The target was a bacterial peroxiredoxin: MTTFLKVGDKAPDFSLSATGDTTVRLYDALKQGPVLLLFYPLDWSPVCTKELCGINDGFREFKNLGIQVLGISVDSVFSHGAFAEKHGISFPLLSDFNREVCTLYGVKHEEILGLKGIAKRSVFIIDTSGFLRFVWVSDDPSVMPDMDEIKRQIKALR

The starting binder was a 65-residue minibinder: DEEIERAEKFLEEKGITAKEWAQIKGKLVKEFQKRGLSQKAFKEVMSLLYDDPEAFWEKMKEYLQ

This is the structural model for those sequences.
């Protein structure tokens, strides 16, 4: 049973294939610092491209604040690799090809715009102990996250 | 930014729904993998959506016929 994850909950662990011929396990990444998970619907859609490029433009500031960014969609690593290279995305893109992680996090669209099983646009900030410090989930794929709010939440991690 | 808006406008002008666009992308990935074409080659074709959308459309039709 998928439930709403909220601030203070323990983030579910997972392992996914990622850009750069790597595998990322959430709790191994957390050993290196807090993590921002950015779930997005699909590579190569203009809205998702604007979102990821916007995050990437602020990525240097996020990195200076000590947070790791992981982008997640249901696209294959084949698509992710090309997409990241075209747009100069410097953070890893993880492939939830089998919809397991978006289901685990309760952010899978059952059906939206005629598509089944794509990720809801969402942001999870996870501290090094694995606890959620910020949760934002949109049921509307056209709504972008508030970047100023995300920056404030990252700074609050200390 | 101009590139992303150009792609968005092109898809809108063609009347391509989000579902249809996802199907086109999925079919292209499958076709490239079936033919053993590289991720770099896929990037070059998909980049045309942003750089020269009319060229993208012609290339896409060539691969998906």
């Amino acid at each position: 049973m998928t439930t709403f994850l909220k601030v203070g909950d323990k983030a579910p662990d997972f392992s996914l294939s990622a850009t750069g011929d790597t595998t990322v396990r959430l709790y191994d990444a957390l050993k290196q610092g807090p993590v921002l998970l950015l779930f997005y619907p699909l590579d190569w859609s203009p809205v998702c491209t604007k979102e990821l490029c916007g995050i990437n433009d602020g990525f240097r500031e996020f990195k200076n604040l000590g947070i790791q960014v992981l982008g997640i969609s249901v696209d294959s690593v084949f698509s992710h690799g090309a997409f990241a290279e075209k747009h100069g995305i410097s953070f890893p893109l993880l492939s939830d090809f089998n919809r397991e992680v978006c289901t685990l996090y309760g952010v899978k669209h059952e059906e939206i715009l005629g598509l089944k099983g794509i990720a809801k646009r969402s942001v999870f900030i996870i501290d090094t102990s694995g606890f959620l410090r910020f949760v934002w989930v949109s049921d509307d794929p056209s709504v972008m996250p508030d970047m100023d709010e995300i920056k404030r939440q990252i700074k609050a991690l200390r | 930014d101009e590139e992303i808006e150009r792609a968005e406008k092109f898809l809108e002008e063609k009347g391509i729904t989000a579902k249809e666009w996802a199907q086109i992308k999925g079919k292209l990935v499958k076709e490239f993998q079936k033919r053993g074409l590289s991720q770099k080659a896929f990037k070059e074709v998909m980049s045309l959506l942003y750089d020269d959308p009319e060229a993208f459309w012609e290339k896409m039709k060539e691969y998906l016929q």

The site spanned target residues L42 to K50, including W44 and P46; D75 to H87, including F78, A82, E85 and K86; and the L113 to L115 loop. The binder's first helix lay by target P46, its second ran from that loop past W44 to F78, and its third covered W44 and the helix bearing F78 and K86.

All structures and outcomes here came from computation, with nothing measured experimentally. Every swap was in the binder, and each design was built on and compared with the best so far, called the reference.

## Design 1

Q39L, M46K and S47A together ranked far worse than the start. Binder Q39 had lain against target F78, G81 and A82, M46 against target W44, and S47 against target K86. The new complex could not be modelled reliably, though a charge beside the tryptophan was a plausible liability.

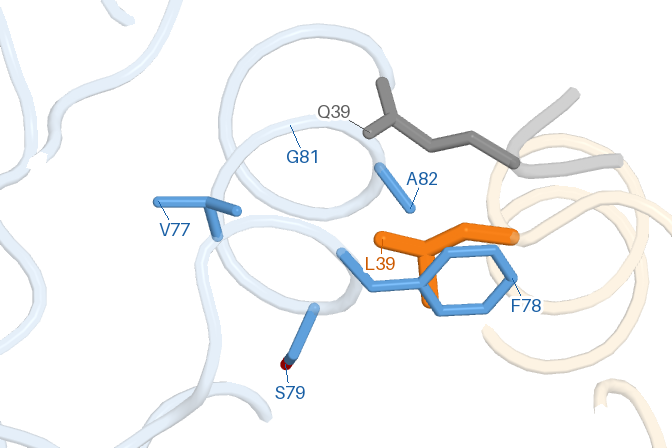
Q39L, overlaid on the earlier pose, near target F78, G81 and A82, with the old side chain gray, the new one orange and target residues blue. Throughout, dashed lines are the polar contacts of just the one model drawn; some don't hold up in repeat predictions, and the text doesn't count them.

## Design 2

D1S with Y50F ranked better and became the reference. Binder F50 gave up the tyrosine's hydrogen bond to target T49 but still touched W44, T49, K86 and H87, suggesting that the ring mattered more than the hydroxyl. Binder position 1 made no lasting contact either way, although its contribution could not be separated.

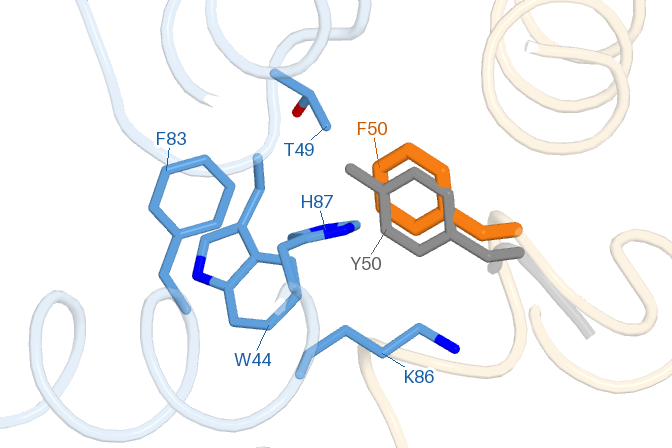
Y50F among target W44, T49, K86 and H87.

## Design 3

K25E and Q39F were predicted to be very harmful. In the reference, binder K25 lay against target W44 and hydrogen-bonded to the D43 backbone, while binder Q39 bonded to the target F78 backbone. No dependable pose emerged, but neither new side chain could donate such a bond.

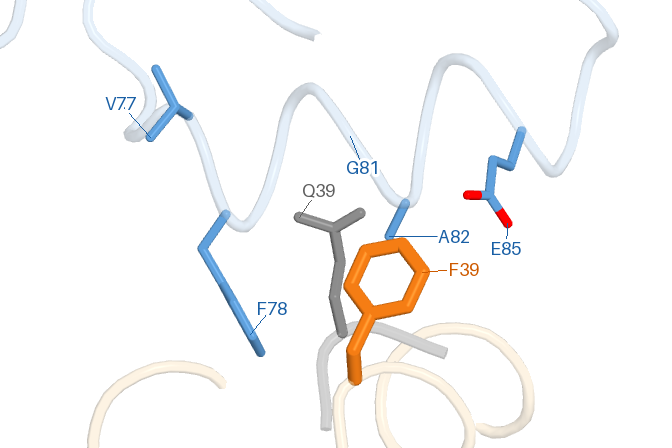
Q39F beside target F78, G81 and A82.

## Design 4

Combining A18F, W21I and Q39L ranked far worse. Binder F18 reached beyond target L113 to L42, S45, L115 and I118. However, binder I21 lost the tryptophan's bond to the target W44 backbone, L39 lost the bond to target F78, and F50 left target K86. The added hydrophobic contact apparently could not compensate.

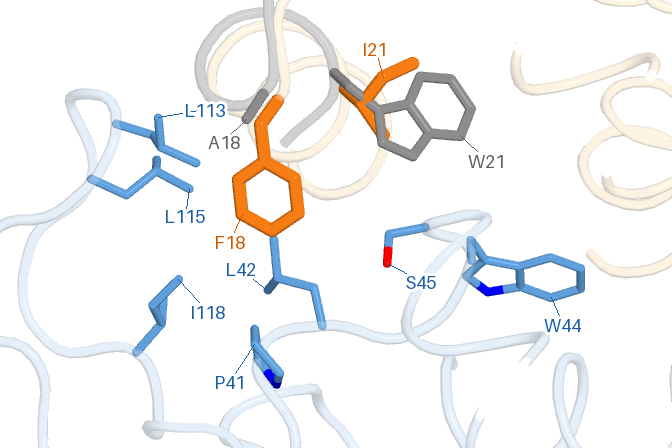
A18F and W21I near target L42, W44, L113 and L115.

## Design 5

The pair S38V and M46W ranked far below the reference. Binder S38 had only grazed target F78, whereas M46 rested on target W44. The resulting placement was uncertain; a rigid indole may have been too bulky for the space that methionine filled.

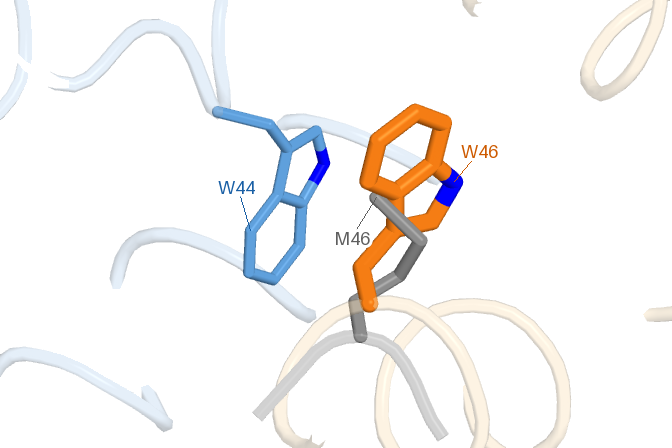
M46W beside target W44.

## Design 6

With E8M and M46F, the prediction was again of great harm. Binder E8 had touched target P46, and binder M46 target W44. Without a trustworthy pose the cause stayed open, though another ring at binder position 46 could have crowded the tryptophan.

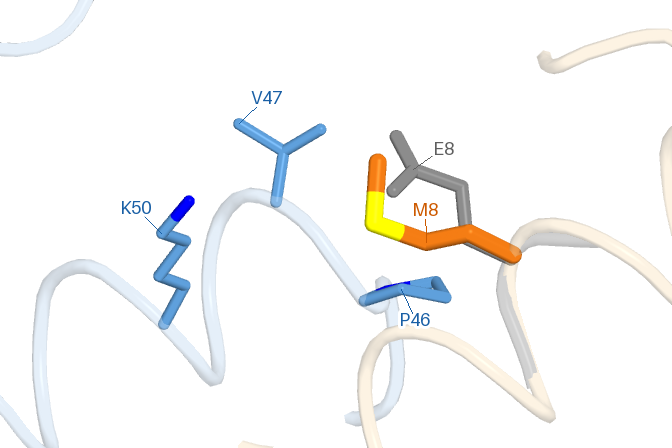
E8M near target P46, V47 and K50.

## Design 7

W21V, Q39R and S47Y ranked much worse. They replaced the binder side chains bonded to the backbones of target W44 and F78, and enlarged the small serine beside target K86. Any of these might explain why the binder found no convincing position.

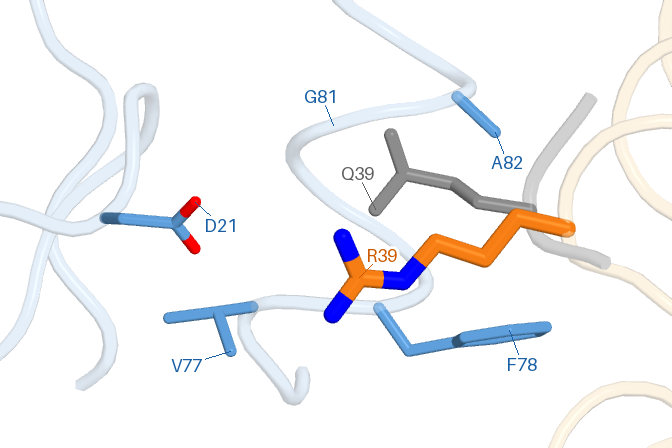
Q39R, overlaid on the earlier pose, near target V77, F78 and A82.

## Design 8

Q39S, M46R and D51E proved very harmful in the prediction. No reliable complex was obtained. Serine may have been too short to reach the target F78 backbone, and arginine brought charge toward target W44. Glutamate at least kept the charge with which binder D51 had paired with target K86.

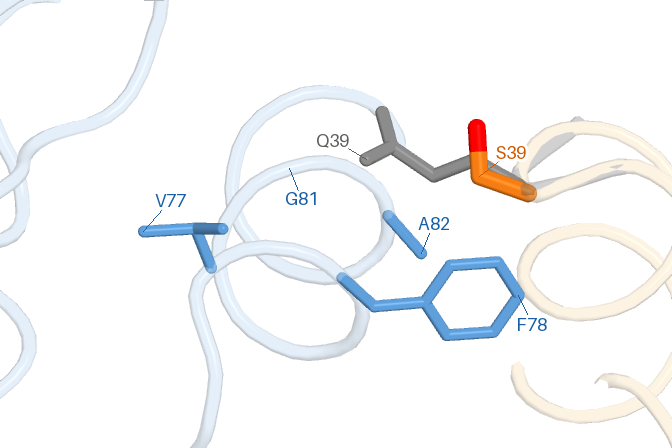
Q39S, overlaid on the earlier pose, near target F78, G81 and A82.

## Design 9

The design carrying K19E and K43V ranked far worse. Binder E19 shifted from target G114 and L115 to L113 and G114. Binder V43 still touched target A82 and E85, but lost K86 and the lysine's salt bridge to E85. These losses seemingly outweighed new hydrogen bonds from binder Q39 to target G81 and E85.

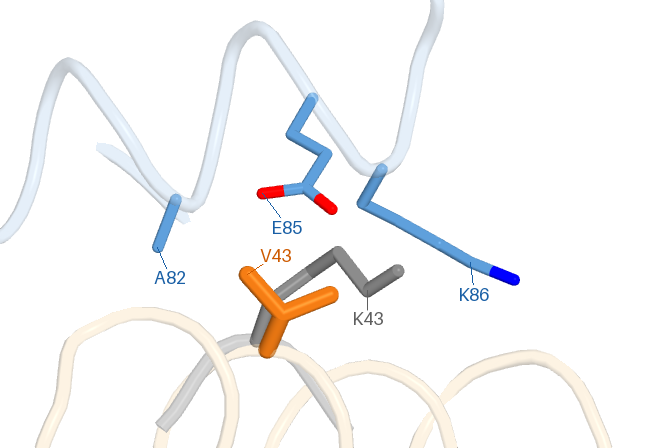
K43V beside target A82, E85 and K86.

## Design 10

Q39F, K43D and F50A dropped the ranking sharply. The pose was unreliable, and each swap was suspect: binder position 39 lost its hydrogen-bonding amide, position 43 brought an acid toward target E85, and position 50 lost the ring against target W44 and H87.

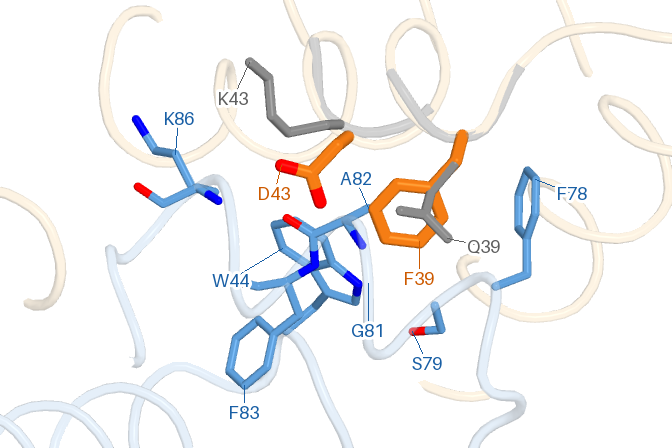
Q39F and K43D, overlaid on the earlier pose, near target F78, A82 and K86.

## Design 11

K25M, S38M and F50L together were predicted to do great harm. Methionine at binder position 25 could not bond to the target D43 backbone as lysine had, and leucine at 50 offered target W44 no flat ring. Both explanations remained tentative, since the binder could not be placed with confidence.

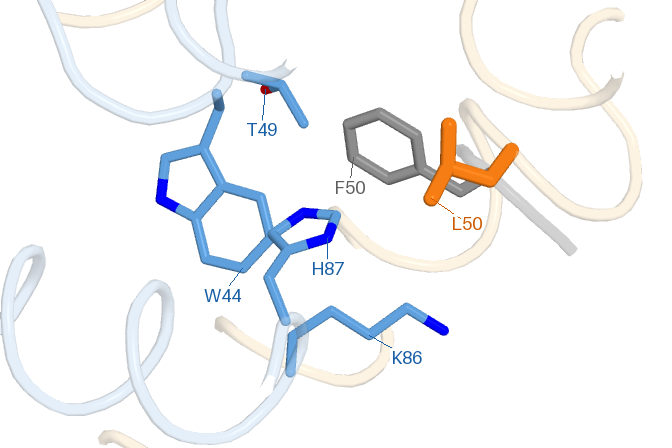
F50L among target W44, T49, K86 and H87.

## Design 12

W21F with L49F ranked better, making this the new reference. Binder F21 traded the hydrogen bond to the target W44 backbone for nonpolar contact with that residue. Binder L49 had only brushed W44, whereas F49 settled against target P46. Aromatic rings often sit well on proline and tryptophan, so either swap could have helped.

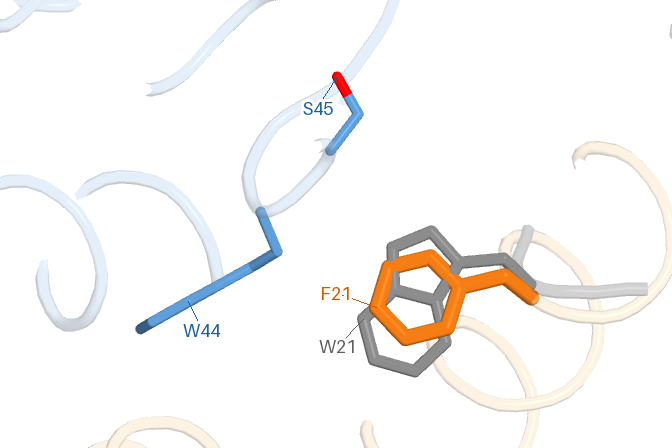
W21F beside target W44 and S45.

## Design 13

E5D, E44D and M60Q were predicted to be helpful and joined the reference. None of these binder positions held a steady contact before or after, and binder K43 lost its salt bridge to target E85. The contacts did not explain the gain, but that bridge appeared dispensable.

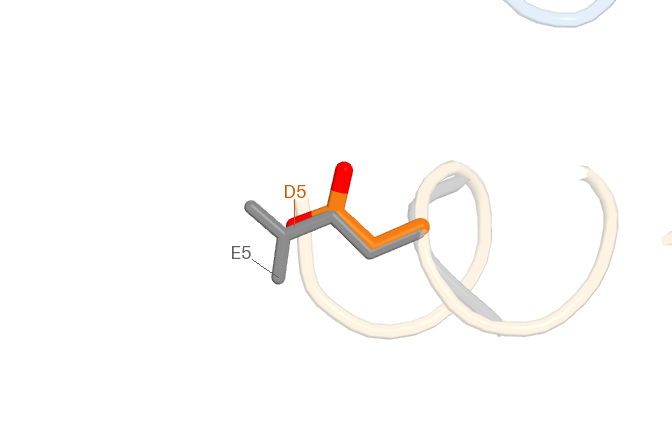
E5D, with no target residue close enough to draw.

## Design 14

V29A, K43L and F50P ranked far worse. Binder L43 kept the lysine's contacts, but A29 nearly lost target F78, and binder Q39 lost its bond to that residue's backbone. Binder P50 abandoned target W44, T49 and H87, only skimming K86; proline may also have distorted the helix.

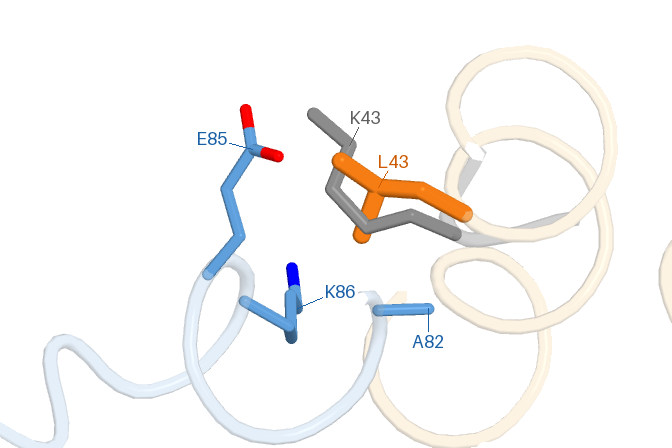
K43L beside target A82, E85 and K86.

## Design 15

M46L plus F49Y fell far below the reference. Binder L46 still met target W44, but Y49 only grazed W44 and P46. Binder F21 lost target W44, K25 lost a salt bridge to target D75, and F42 lost target S79. Although binder K43 regained target E85, these modest swaps seemed to loosen the wider interface.

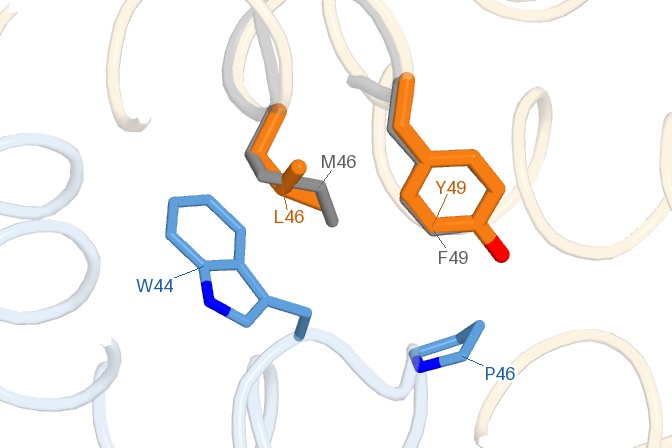
F49Y and M46L near target W44 and P46.

## Design 16

For Q39D, F42H and F49H, the predicted harm was large. Binder Q39 had bonded to the target V77 and F78 backbones, F42 had touched target W44, F78, S79 and A82, and F49 had covered target P46. No credible pose remained, perhaps because histidine was too polar or aspartate could not donate those bonds.

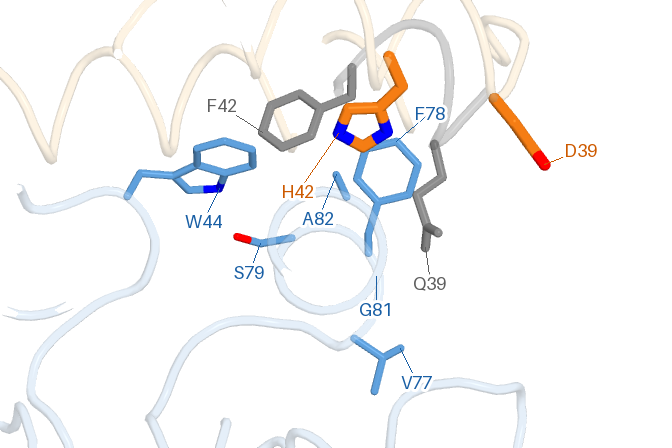
F42H and Q39D, overlaid on the earlier pose, near target W44, F78 and A82.

## Design 17

I4P and D51G ranked much worse. Binder I4 had lain against target P46, T49 and K50, and D51 had paired with target K86. Besides removing those side chains, proline and glycine both tend to weaken helices, which might explain the uncertain pose.

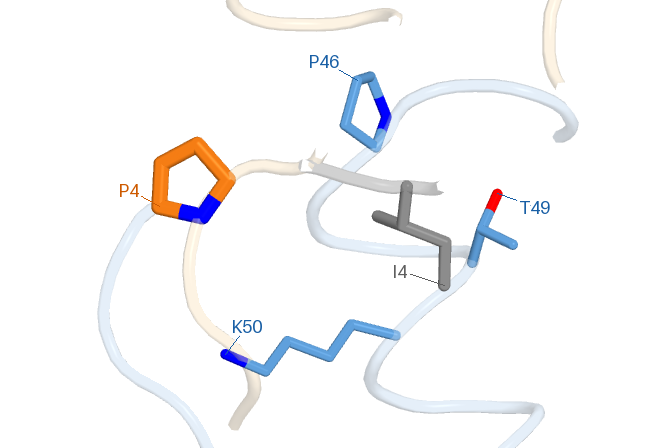
I4P, overlaid on the earlier pose, near target P46, T49 and K50.

## Design 18

L37A with F49Y was predicted to be very harmful. Binder position 37 stayed marginal to target F78, while Y49 again made only glancing contact. Binder L11 lost target P46, and Q39 moved its backbone bond from target F78 to G81. The echo of design 15 implicated the added hydroxyl, although F49Y was never tested alone.

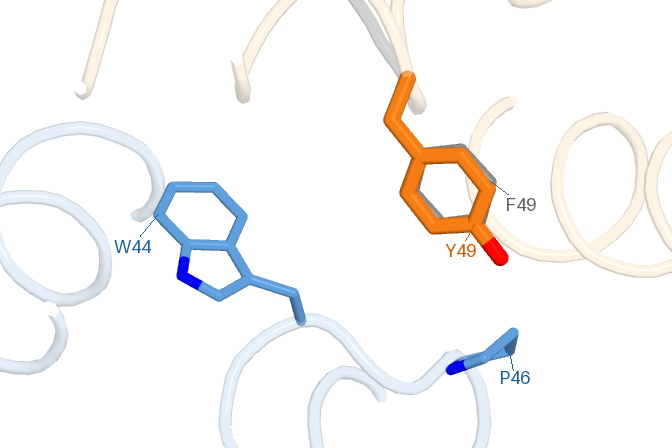
F49Y near target W44 and P46.

## Design 19

F50H and D51N ranked far worse. Binder H50 kept the ring's contacts and added hydrogen bonds to target H87 and the W44 backbone, while binder N51 replaced the salt bridge to target K86 with a hydrogen bond. The new bonds may not have repaid the lost charge pairing or the cost of burying a polar ring.

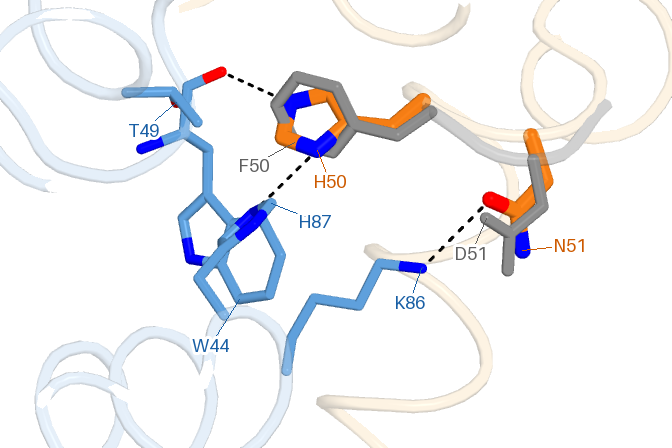
F50H and D51N near target W44, K86 and H87.

## What this target wants

Design 13 was the best overall, carrying D1S, E5D, W21F, E44D, L49F, Y50F and M60Q. It ranked far better than the start, with a confidently predicted interface.

Its sequence was: SEEIDRAEKFLEEKGITAKEFAQIKGKLVKEFQKRGLSQKAFKDVMSLFFDDPEAFWEKQKEYLQ

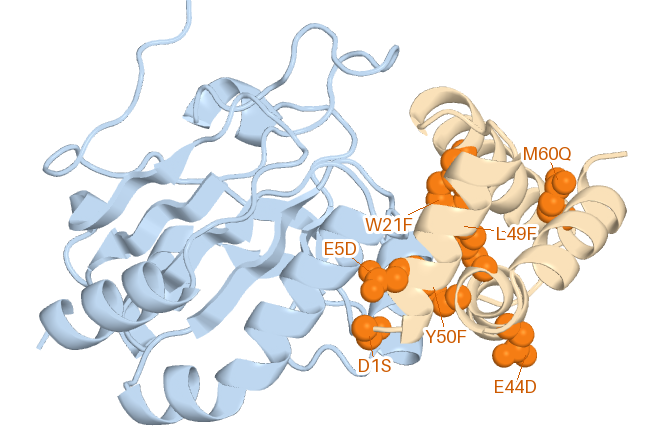
The final complex, with the target pale blue, the binder pale orange and side chains differing from the start as orange spheres.

The predictions favored a hydrophobic cradle for target W44, built from binder F21, F42, M46 and F50. Target P46 was covered by binder I4, L11 and F49, target F78 by binder V29, F32 and F42, and the target L113 to L115 loop by binder A18, K19 and A22.

Around this core they favored a few polar anchors: binder K25 for the target D43 backbone and D75, glutamine at binder position 39 for the target V77 and F78 backbones, and binder D51 for target K86. Lysine remained the choice at binder position 43, even without its salt bridge.

Because swaps always came in groups, the warnings were inferences. The predictions argued against replacing binder Q39 or M46, putting small branched side chains at 21, using more polar rings at 49 or 50, dropping the ring at 50, and placing proline or glycine in the contacting helices. Extra contacts or hydrogen bonds did not guarantee stronger predicted binding.